The target is the N-acetyltransferase ats1: METRIRPAEPTDIPALLAFVRELAEYERAVEEATATPEQFAAVLFPTDGAPTAYGHVAEVRVAGGEWEAAGMALWFLSFSTWTGTNGIWLEDLYVREQWRGLGLGQALLQALAEICVDRGYHRLEWWVLDWNEPSIGFYRSIGAEAMDEWTRFRLDGRALESLGQ

The starting design is a 65-residue minibinder: RRYTREELIEEFLKALAAFEARELAKGATLDNIPYYNHVLVLDDDDKRYYVFKDMGKIWIIAVAK

Predicted complex (target, then binder):
Amino acid sequence: METRIRPAEPTDIPALLAFVRELAEYERAVEEATATPEQFAAVLFPTDGAPTAYGHVAEVRVAGGEWEAAGMALWFLSFSTWTGTNGIWLEDLYVREQWRGLGLGQALLQALAEICVDRGYHRLEWWVLDWNEPSIGFYRSIGAEAMDEWTRFRLDGRALESLGQ
Amino acid sequence: RRYTREELIEEFLKALAAFEARELAKGATLDNIPYYNHVLVLDDDDKRYYVFKDMGKIWIIAVAK
């Protein structure tokens, strides 16, 4: 069994979308996962300008077989006004159930941490559903800390449209 | 040379049939073929095309060279 982590490529779009839907199902929000291949292409692989989001793919290969997508990380750049530096916001981290236990989730996080170190970014951040104790336990084991003092707000739908008039 | 949409779909359907045959020969059933693993890449003079099946539709993503 061989494993690897690599940056996403346009050929990965259908697998990335499949993983987003699988993750949304696990998080009990599958009906909210409505992104299209064209939307992903425009964001991850634009023809003009820089990408506004990025992806990494975890792959596995059984001896004599072909590489198979097994998981992914989707992320984008954040910015800290206190340090004046970028960081990474991890939007999705997902490994298919059949490929868990091979260290792929940690390898994906390590790939993003390496980017942070190489580029001088000062933090790697994400959120996790409160009930996801196994993931929270894993994150603490690698030194991540919960940021309990902050409440997230969202403005969307008609409220957002009304305010942006 | 430039591909038309019809040519891209025709090439994709041929490649898809071959892919399905290989998956079935490996023991897959029609309801568990991993279509997300099958992306046809074609180049013409101007563009690279990525053609695949997702959500019951055929998608064509074209990227300028």
């Amino acid at each position: 069994m061989e494993t690897r982590i690599r940056p996403a490529e346009p050929t990965d779009i259908p697998a990335l979308l499949a993983f987003v839907r699988e993750l949304a199902e696990y998080e009990r929000a599958v009906e909210e996962a409505t992104a299209t291949p064209e939307q992903f292409a425009a964001v991850l692989f634009p023809t003009d300008g820089a990408p506004t989001a990025y992806g990494h793919v975890a792959e596995v290969r059984v001896a004599g077989g072909e590489w198979e997508a097994a998981g992914m990380a989707l992320w984008f750049l954040s910015f800290s006004t206190w340090t004046g530096t970028n960081g990474i916001w991890l939007e999705d981290l997902y490994v298919r159930e059949q490929w868990r236990g091979l260290g792929l989730g940690q390898a994906l996080l390590q790939a993003l941490a390496e980017i942070c170190v190489d580029r001088g970014y000062h933090r790697l951040e994400w959120w996790v559903l409160d009930w996801n104790e196994p993931s929270i336990g894993f994150y603490r084991s690698i030194g991540a800390e919960a940021m309990d003092e902050w409440t997230r707000f969202r403005l969307d739908g008609r409220a957002l449209e009304s305010l942006g008039q | 040379r430039r591909y038309t949409r019809e040519e891209l779909i025709e090439e994709f359907l041929k490649a898809l049939a071959a892919f399905e045959a290989r998956e079935l020969a490996k023991g897959a059933t029609l309801d568990n073929i991993p279509y997300y693993n099958h992306v046809l890449v074609l180049d013409d003079d101007d563009k690279r095309y990525y053609v695949f099946k997702d959500m019951g539709k055929i998608w064509i993503i074209a990227v300028a060279k």

The site is largely helical. Target P10, T11, I13, P14, A15, L17 and A18 form a mostly nonpolar stretch leading to R21, with P37, E38 and A41 nearby and loops supplying T36, F45, T47 and R96. The binder meets it with loop residues Y36, V39 and M55, second-strand residues Y50, F52 and D54, and third-strand residues W59 and I61.

All structures here are computed, so every binding effect is a prediction rather than a measurement. Each design is made from, and compared with, the best one so far, called the template.

After D54S, does the binder hold the target more or less avidly? Apparently neither; predicted binding is about the same, and the template stays. The second-strand aspartate forms a salt bridge with target R21, which serine only grazes. Binder M55 gains contact with target P37, so the bridge may be dispensable, or its loss may be offset.

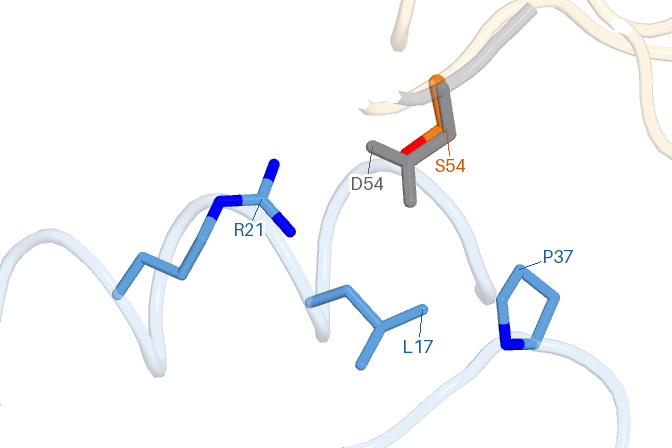
D54S beside target L17, R21 and P37, with the old side chain gray, the new one orange and target residues blue. In every panel, a dashed line is a polar contact in that particular model; the text counts only contacts that most of the models share.

What is your call on V63L: keep, cut or indifferent? Keep; predicted binding improves, and L63 enters the template. Valine on the third strand has no steady contact with the target, whereas leucine rests against target P10. The extra carbon probably supplies the reach needed to meet that nonpolar ring.

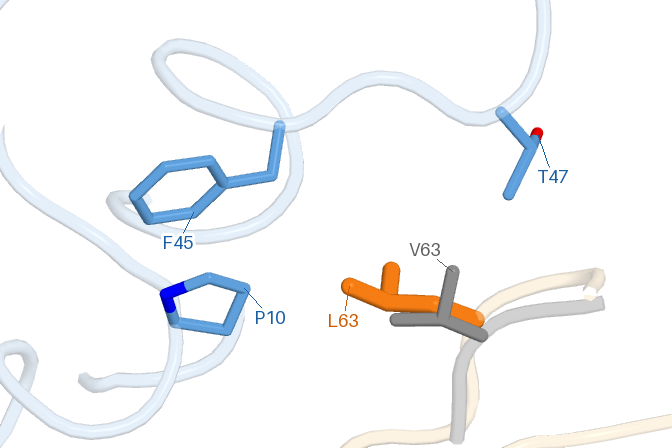
V63L with target P10, F45 and T47.

Is binding impaired by N37A with A64P? Not at all; it is predicted to improve, and both swaps carry forward. Binder loop position 37 has no lasting target contact either way. On the third strand, alanine only brushes target T47, while proline settles against it. Proline may add contact surface and restrain the backbone, but neither swap is tested alone, so neither can take the credit.

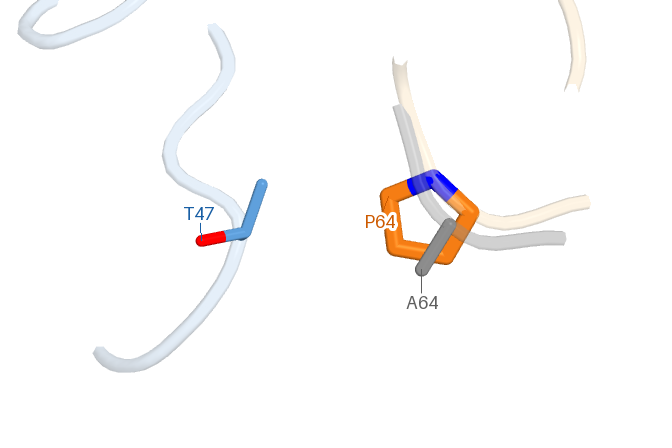
A64P with target T47.

Does L24I make binding more or less avid? Neither, by the prediction, so the template retains L24. This position in the binder's first helix makes no steady target contact with either isomer, which fits the lack of effect.

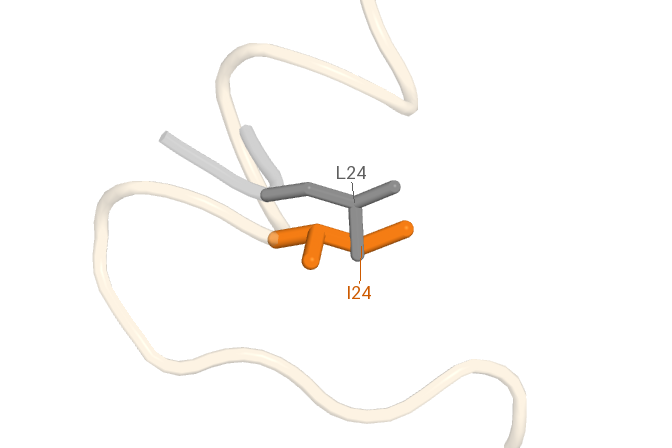
L24I, with no target residue near enough to draw.

Keep, cut or indifferent: where do A21E and M55I together fall? Indifferent; computed binding is flat, and neither is adopted. Binder position 21, in the first helix, stays out of contact. In the loop, methionine lies against target R21, which the shorter, branched isoleucine hardly reaches. That contact seems to be one the binder can afford to loosen.

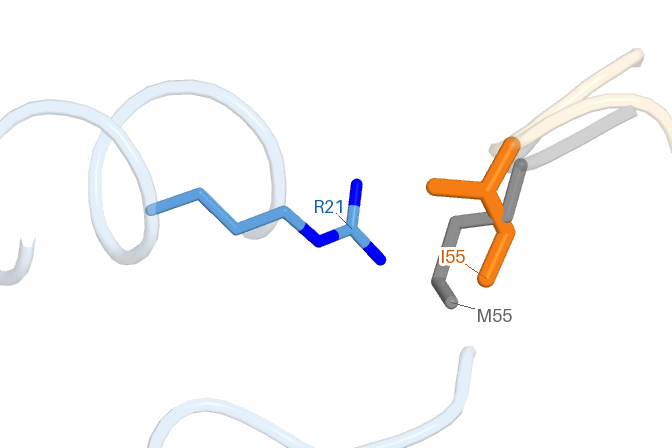
M55I with target R21.

Is binding impaired by Y36E with F52L? Yes, it is predicted to weaken, and the template stands. The loop tyrosine covers target P14, A15 and A18 and hydrogen-bonds to target R96. Glutamate keeps these partners and forms a salt bridge with the arginine. On the second strand, leucine retains phenylalanine's contacts with target P14 and P37 but loses I13. Elsewhere, binder M55 gains target T36, and binder I61 loses target E38. The new charge pair apparently cannot make up for the missing aromatic rings.

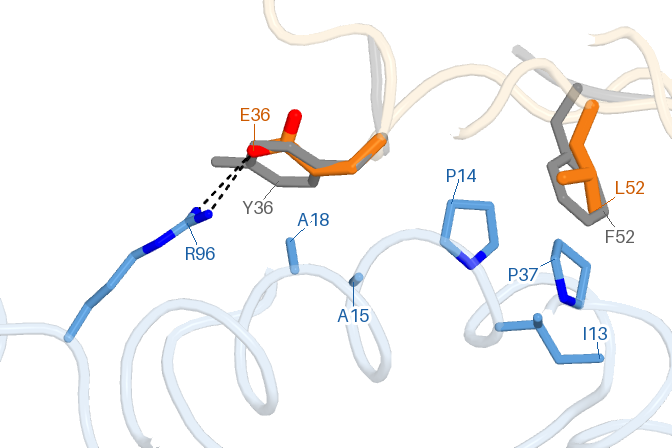
Y36E and F52L with target I13, P14, A15, A18, P37 and R96.

After Y36I and V39K, is the target bound more or less avidly? Far less avidly, the models suggest, so both loop swaps are dropped. Isoleucine keeps only target A15, giving up P14, A18 and the hydrogen bond to R96. Valine meets target T11 and P14, but lysine meets only T11. Uncovering this nonpolar patch while bringing a charge near it is a likely cause.

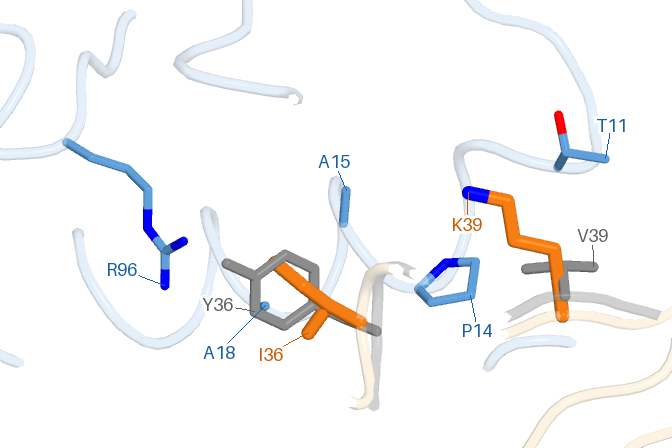
Y36I and V39K with target T11, P14, A15, A18 and R96.

What is the call on L30P with K53L: keep, cut or indifferent? Keep; modelled binding improves, and both join the template. Binder loop position 30 has no steady target contact before or after. On the second strand, lysine has none either, and leucine just skims target P14. The contacts do not explain the gain, although a stiffer loop or a better-supported strand could contribute.

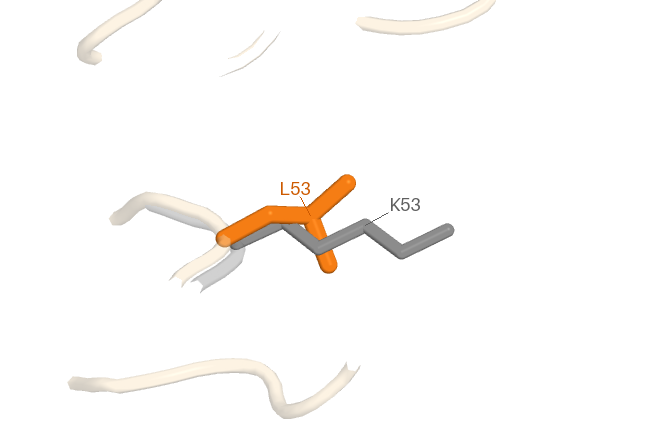
K53L, with no target residue near enough to draw.

Do Y50A and L63I together impair binding? Yes, according to the prediction, and neither is kept. The second-strand tyrosine lies across target P10 and T11, and alanine reaches neither. Isoleucine at binder position 63 preserves leucine's contact with target P10. Binder P64 also gains target F45, while binder I61 loses target A41. Removing the ring is a plausible cost, though the pair does not isolate it.

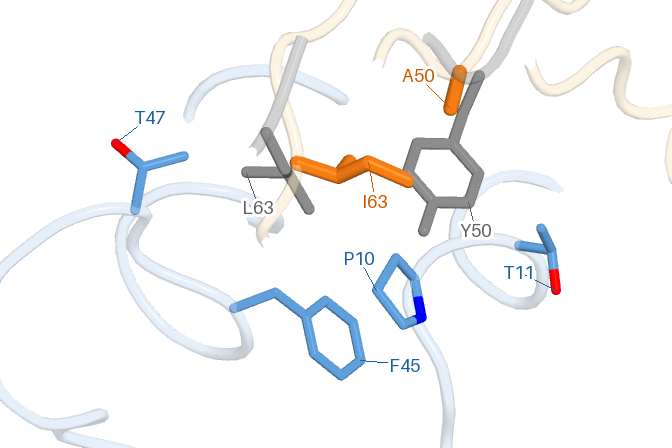
L63I and Y50A with target P10, T11, F45 and T47.

With Y50L and W59R, does the binder bind more or less avidly? Much less avidly, as modelled, so the template is unchanged. Leucine still meets target P10 and T11. On the third strand, tryptophan spans target T36, P37 and E38, whereas arginine keeps P37, loses T36 and forms a salt bridge with E38. Binder F52 also slips off target I13. Broad rings may fill this surface in a way that a smaller side chain and a flexible, charged one cannot.

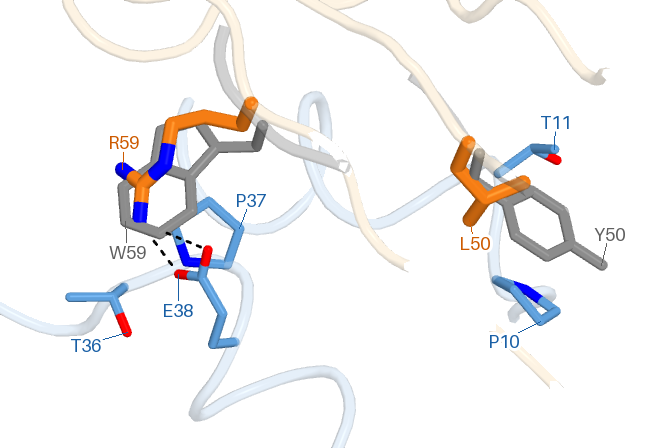
W59R and Y50L with target P10, T11, T36, P37 and E38.

Keep, cut or indifferent for F52L with D54Y? Cut; predicted binding worsens. In this template, binder D54 touches target P37 as well as pairing with target R21. Tyrosine lies against target L17, R21 and P37 but cannot form the salt bridge, and leucine again loses target I13. Both designs containing F52L fare worse, which hints that phenylalanine's reach matters, though each includes another swap.

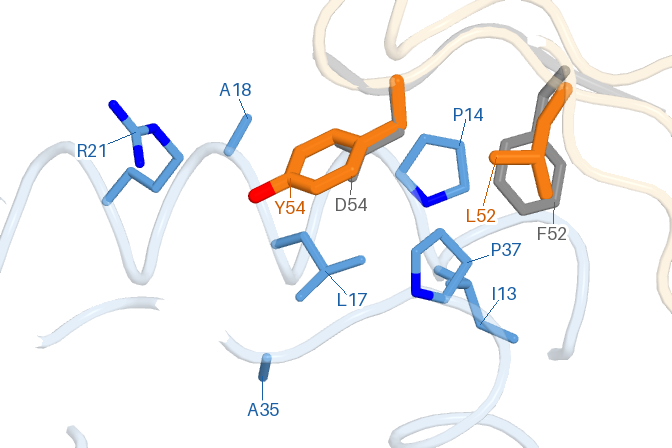
D54Y and F52L with target I13, P14, L17, A18, R21, A35 and P37.

Is binding impaired by Y36L with V39S? Yes, severely in the prediction, and both are discarded. Leucine holds target P14 and A18 but loses A15 and the hydrogen bond to R96. Small, polar serine leaves target P14 and scarcely meets T11. As with Y36I and V39K, thinner coverage of the target helix probably underlies the large drop.

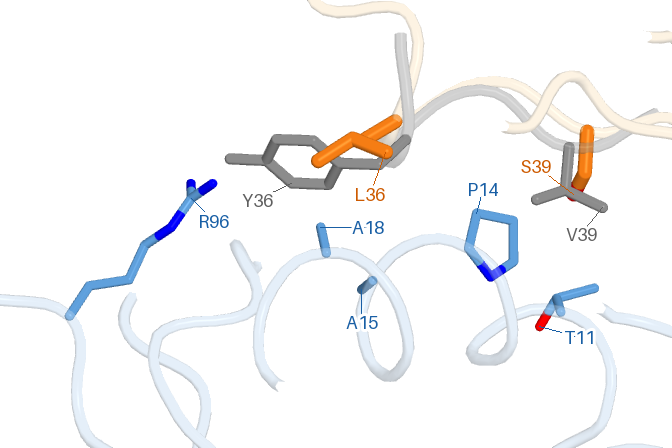
Y36L and V39S with target T11, P14, A15, A18 and R96.

After L63F, is binding more or less avid? Apparently neither; computed binding looks unchanged, and L63 stays. Phenylalanine keeps the contact with target P10 and extends to target F45. There seems to be room for a ring here, but an added contact need not bring an added benefit.

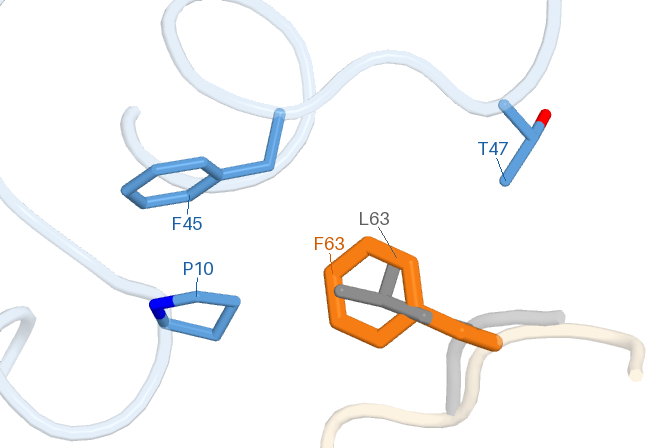
L63F with target P10, F45 and T47.

How would you call V39Q with D54A: keep, cut or indifferent? Cut; predicted binding falls sharply. Glutamine stays against target T11 and hydrogen-bonds to its backbone, but abandons P14. Alanine loses the salt bridge to target R21 and only brushes P37. Binder F52 and M55 lose target I13 and R21 respectively, although binder Y36 now leans on target R96. Since D54S is tolerated in an earlier template, suspicion falls on losing the nonpolar valine, without clearing D54A.

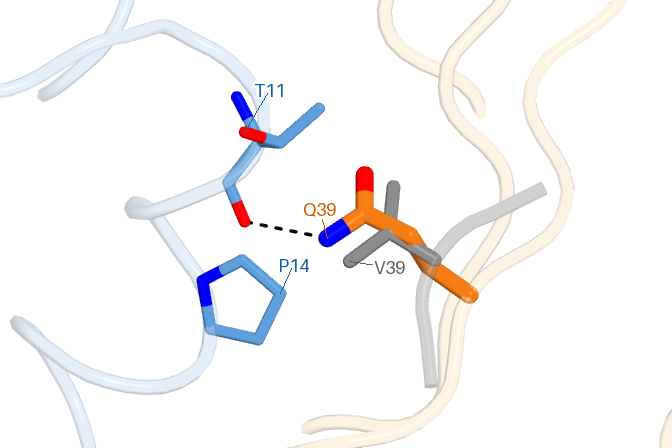
V39Q with target T11 and P14.

Does Y36I with F52M impair binding? Yes, it is expected to weaken, and the template holds. Methionine preserves phenylalanine's contacts with target I13, P14 and P37. Isoleucine meets target P14 and A15 but loses A18 and the bond to R96. The visible losses are at binder position 36, though methionine may also fit less snugly than a ring.

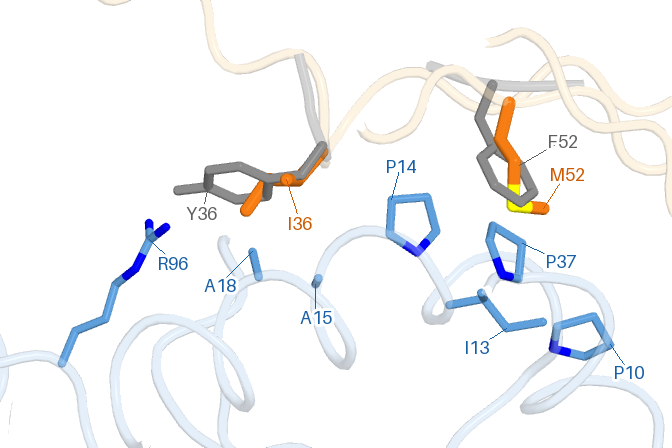
Y36I and F52M with target P10, I13, P14, A15, A18, P37 and R96.

After Y36F, does the binder hold on more or less avidly? Neither, it seems; predicted binding is level, and Y36 remains. Phenylalanine gives up the hydrogen bond but still covers target P14, A15 and A18, and also rests against target F19 and R96. This suggests that the ring matters more than its hydroxyl.

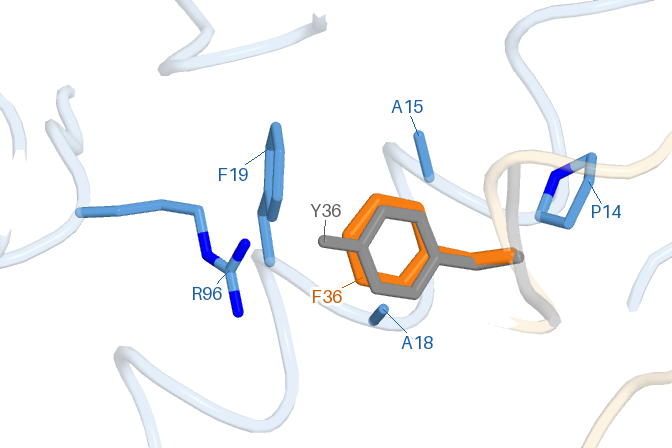
Y36F with target P14, A15, A18, F19 and R96.

Keep, cut or indifferent for D54E? Cut; modelled binding is far worse. Glutamate retains the salt bridge with target R21 and the contact with P37, and adds L17, while binder M55 loses target R21. The longer side chain may disturb the local fit. Still, M55I loosens that same contact without evident cost, so the contacts do not account for so large a drop.

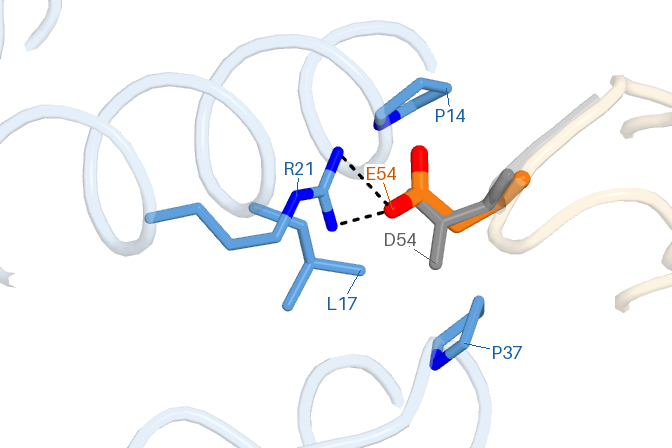
D54E with target P14, L17, R21 and P37.

Is binding impaired by W59F with L63Q? No, it is predicted to be preserved, and the template stays as it is. Phenylalanine loses target T36 but remains against P37 and E38. Glutamine trades leucine's contact with target P10 for a hydrogen bond to the backbone of target F45. A smaller ring may suffice at binder position 59, and the new bond may compensate at 63.

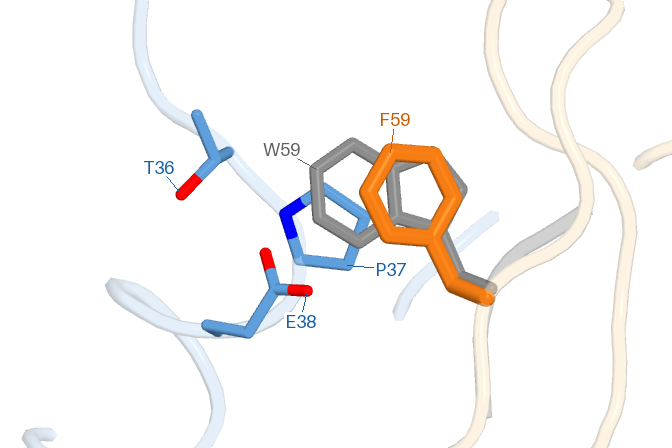
W59F with target T36, P37 and E38.

Does L53I leave binding more or less avid? Apparently neither; the prediction hardly moves, and L53 is retained. Both isomers only graze target P14 from the second strand, so their different branching probably matters little to the interface.

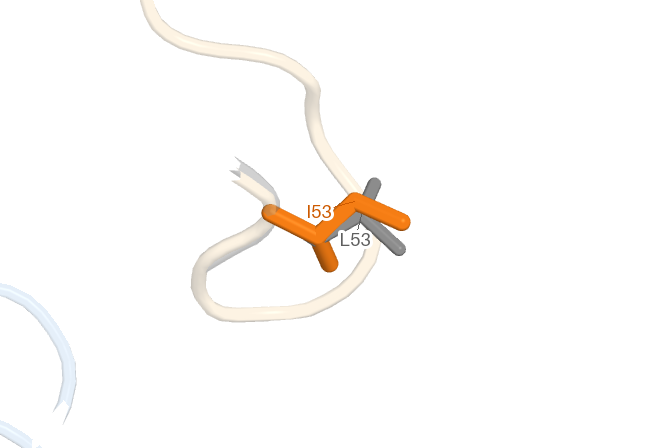
L53I, with no target residue near enough to draw.

The best design overall carries L30P, N37A, K53L, V63L and A64P. It is predicted to bind far better than the start, and its interface is modelled with confidence.

Its sequence is: RRYTREELIEEFLKALAAFEARELAKGATPDNIPYYAHVLVLDDDDKRYYVFLDMGKIWIIALPK

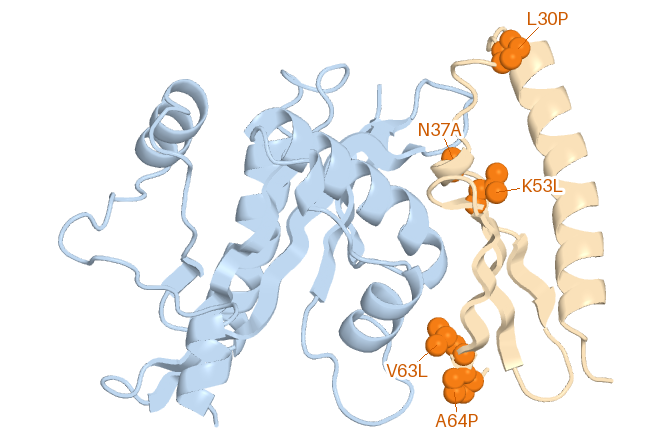
The whole final complex, with the target pale blue, the binder pale orange and side chains that differ from the start as orange spheres.

Against this target, the predictions favor broad nonpolar coverage of the helical surface around P14 and P37. Binder position 36 suits an aromatic ring, tyrosine or phenylalanine, over target P14, A15 and A18. Compact, nonpolar binder V39 suits target T11 and P14, and every design that makes it polar or charged fares far worse. The favored binder also keeps Y50 over target P10 and T11, F52 within reach of target I13, and a ring at position 59 against target P37 and E38. Much of this evidence comes from paired swaps, and binder I61, which meets target P37, E38 and A41, is never varied.

Near target R21, the predictions favor a short polar side chain at binder position 54, where serine does about as well as aspartate and glutamate does far worse. Binder position 63 benefits from more reach than valine offers. Leucine serves, and phenylalanine is tolerated, as is glutamine alongside W59F. Binder P64, against target T47, is favored together with A37, and binder P30 together with L53.

The models argue against trading the central rings or binder V39 for small or charged side chains, even when the trade creates a salt bridge.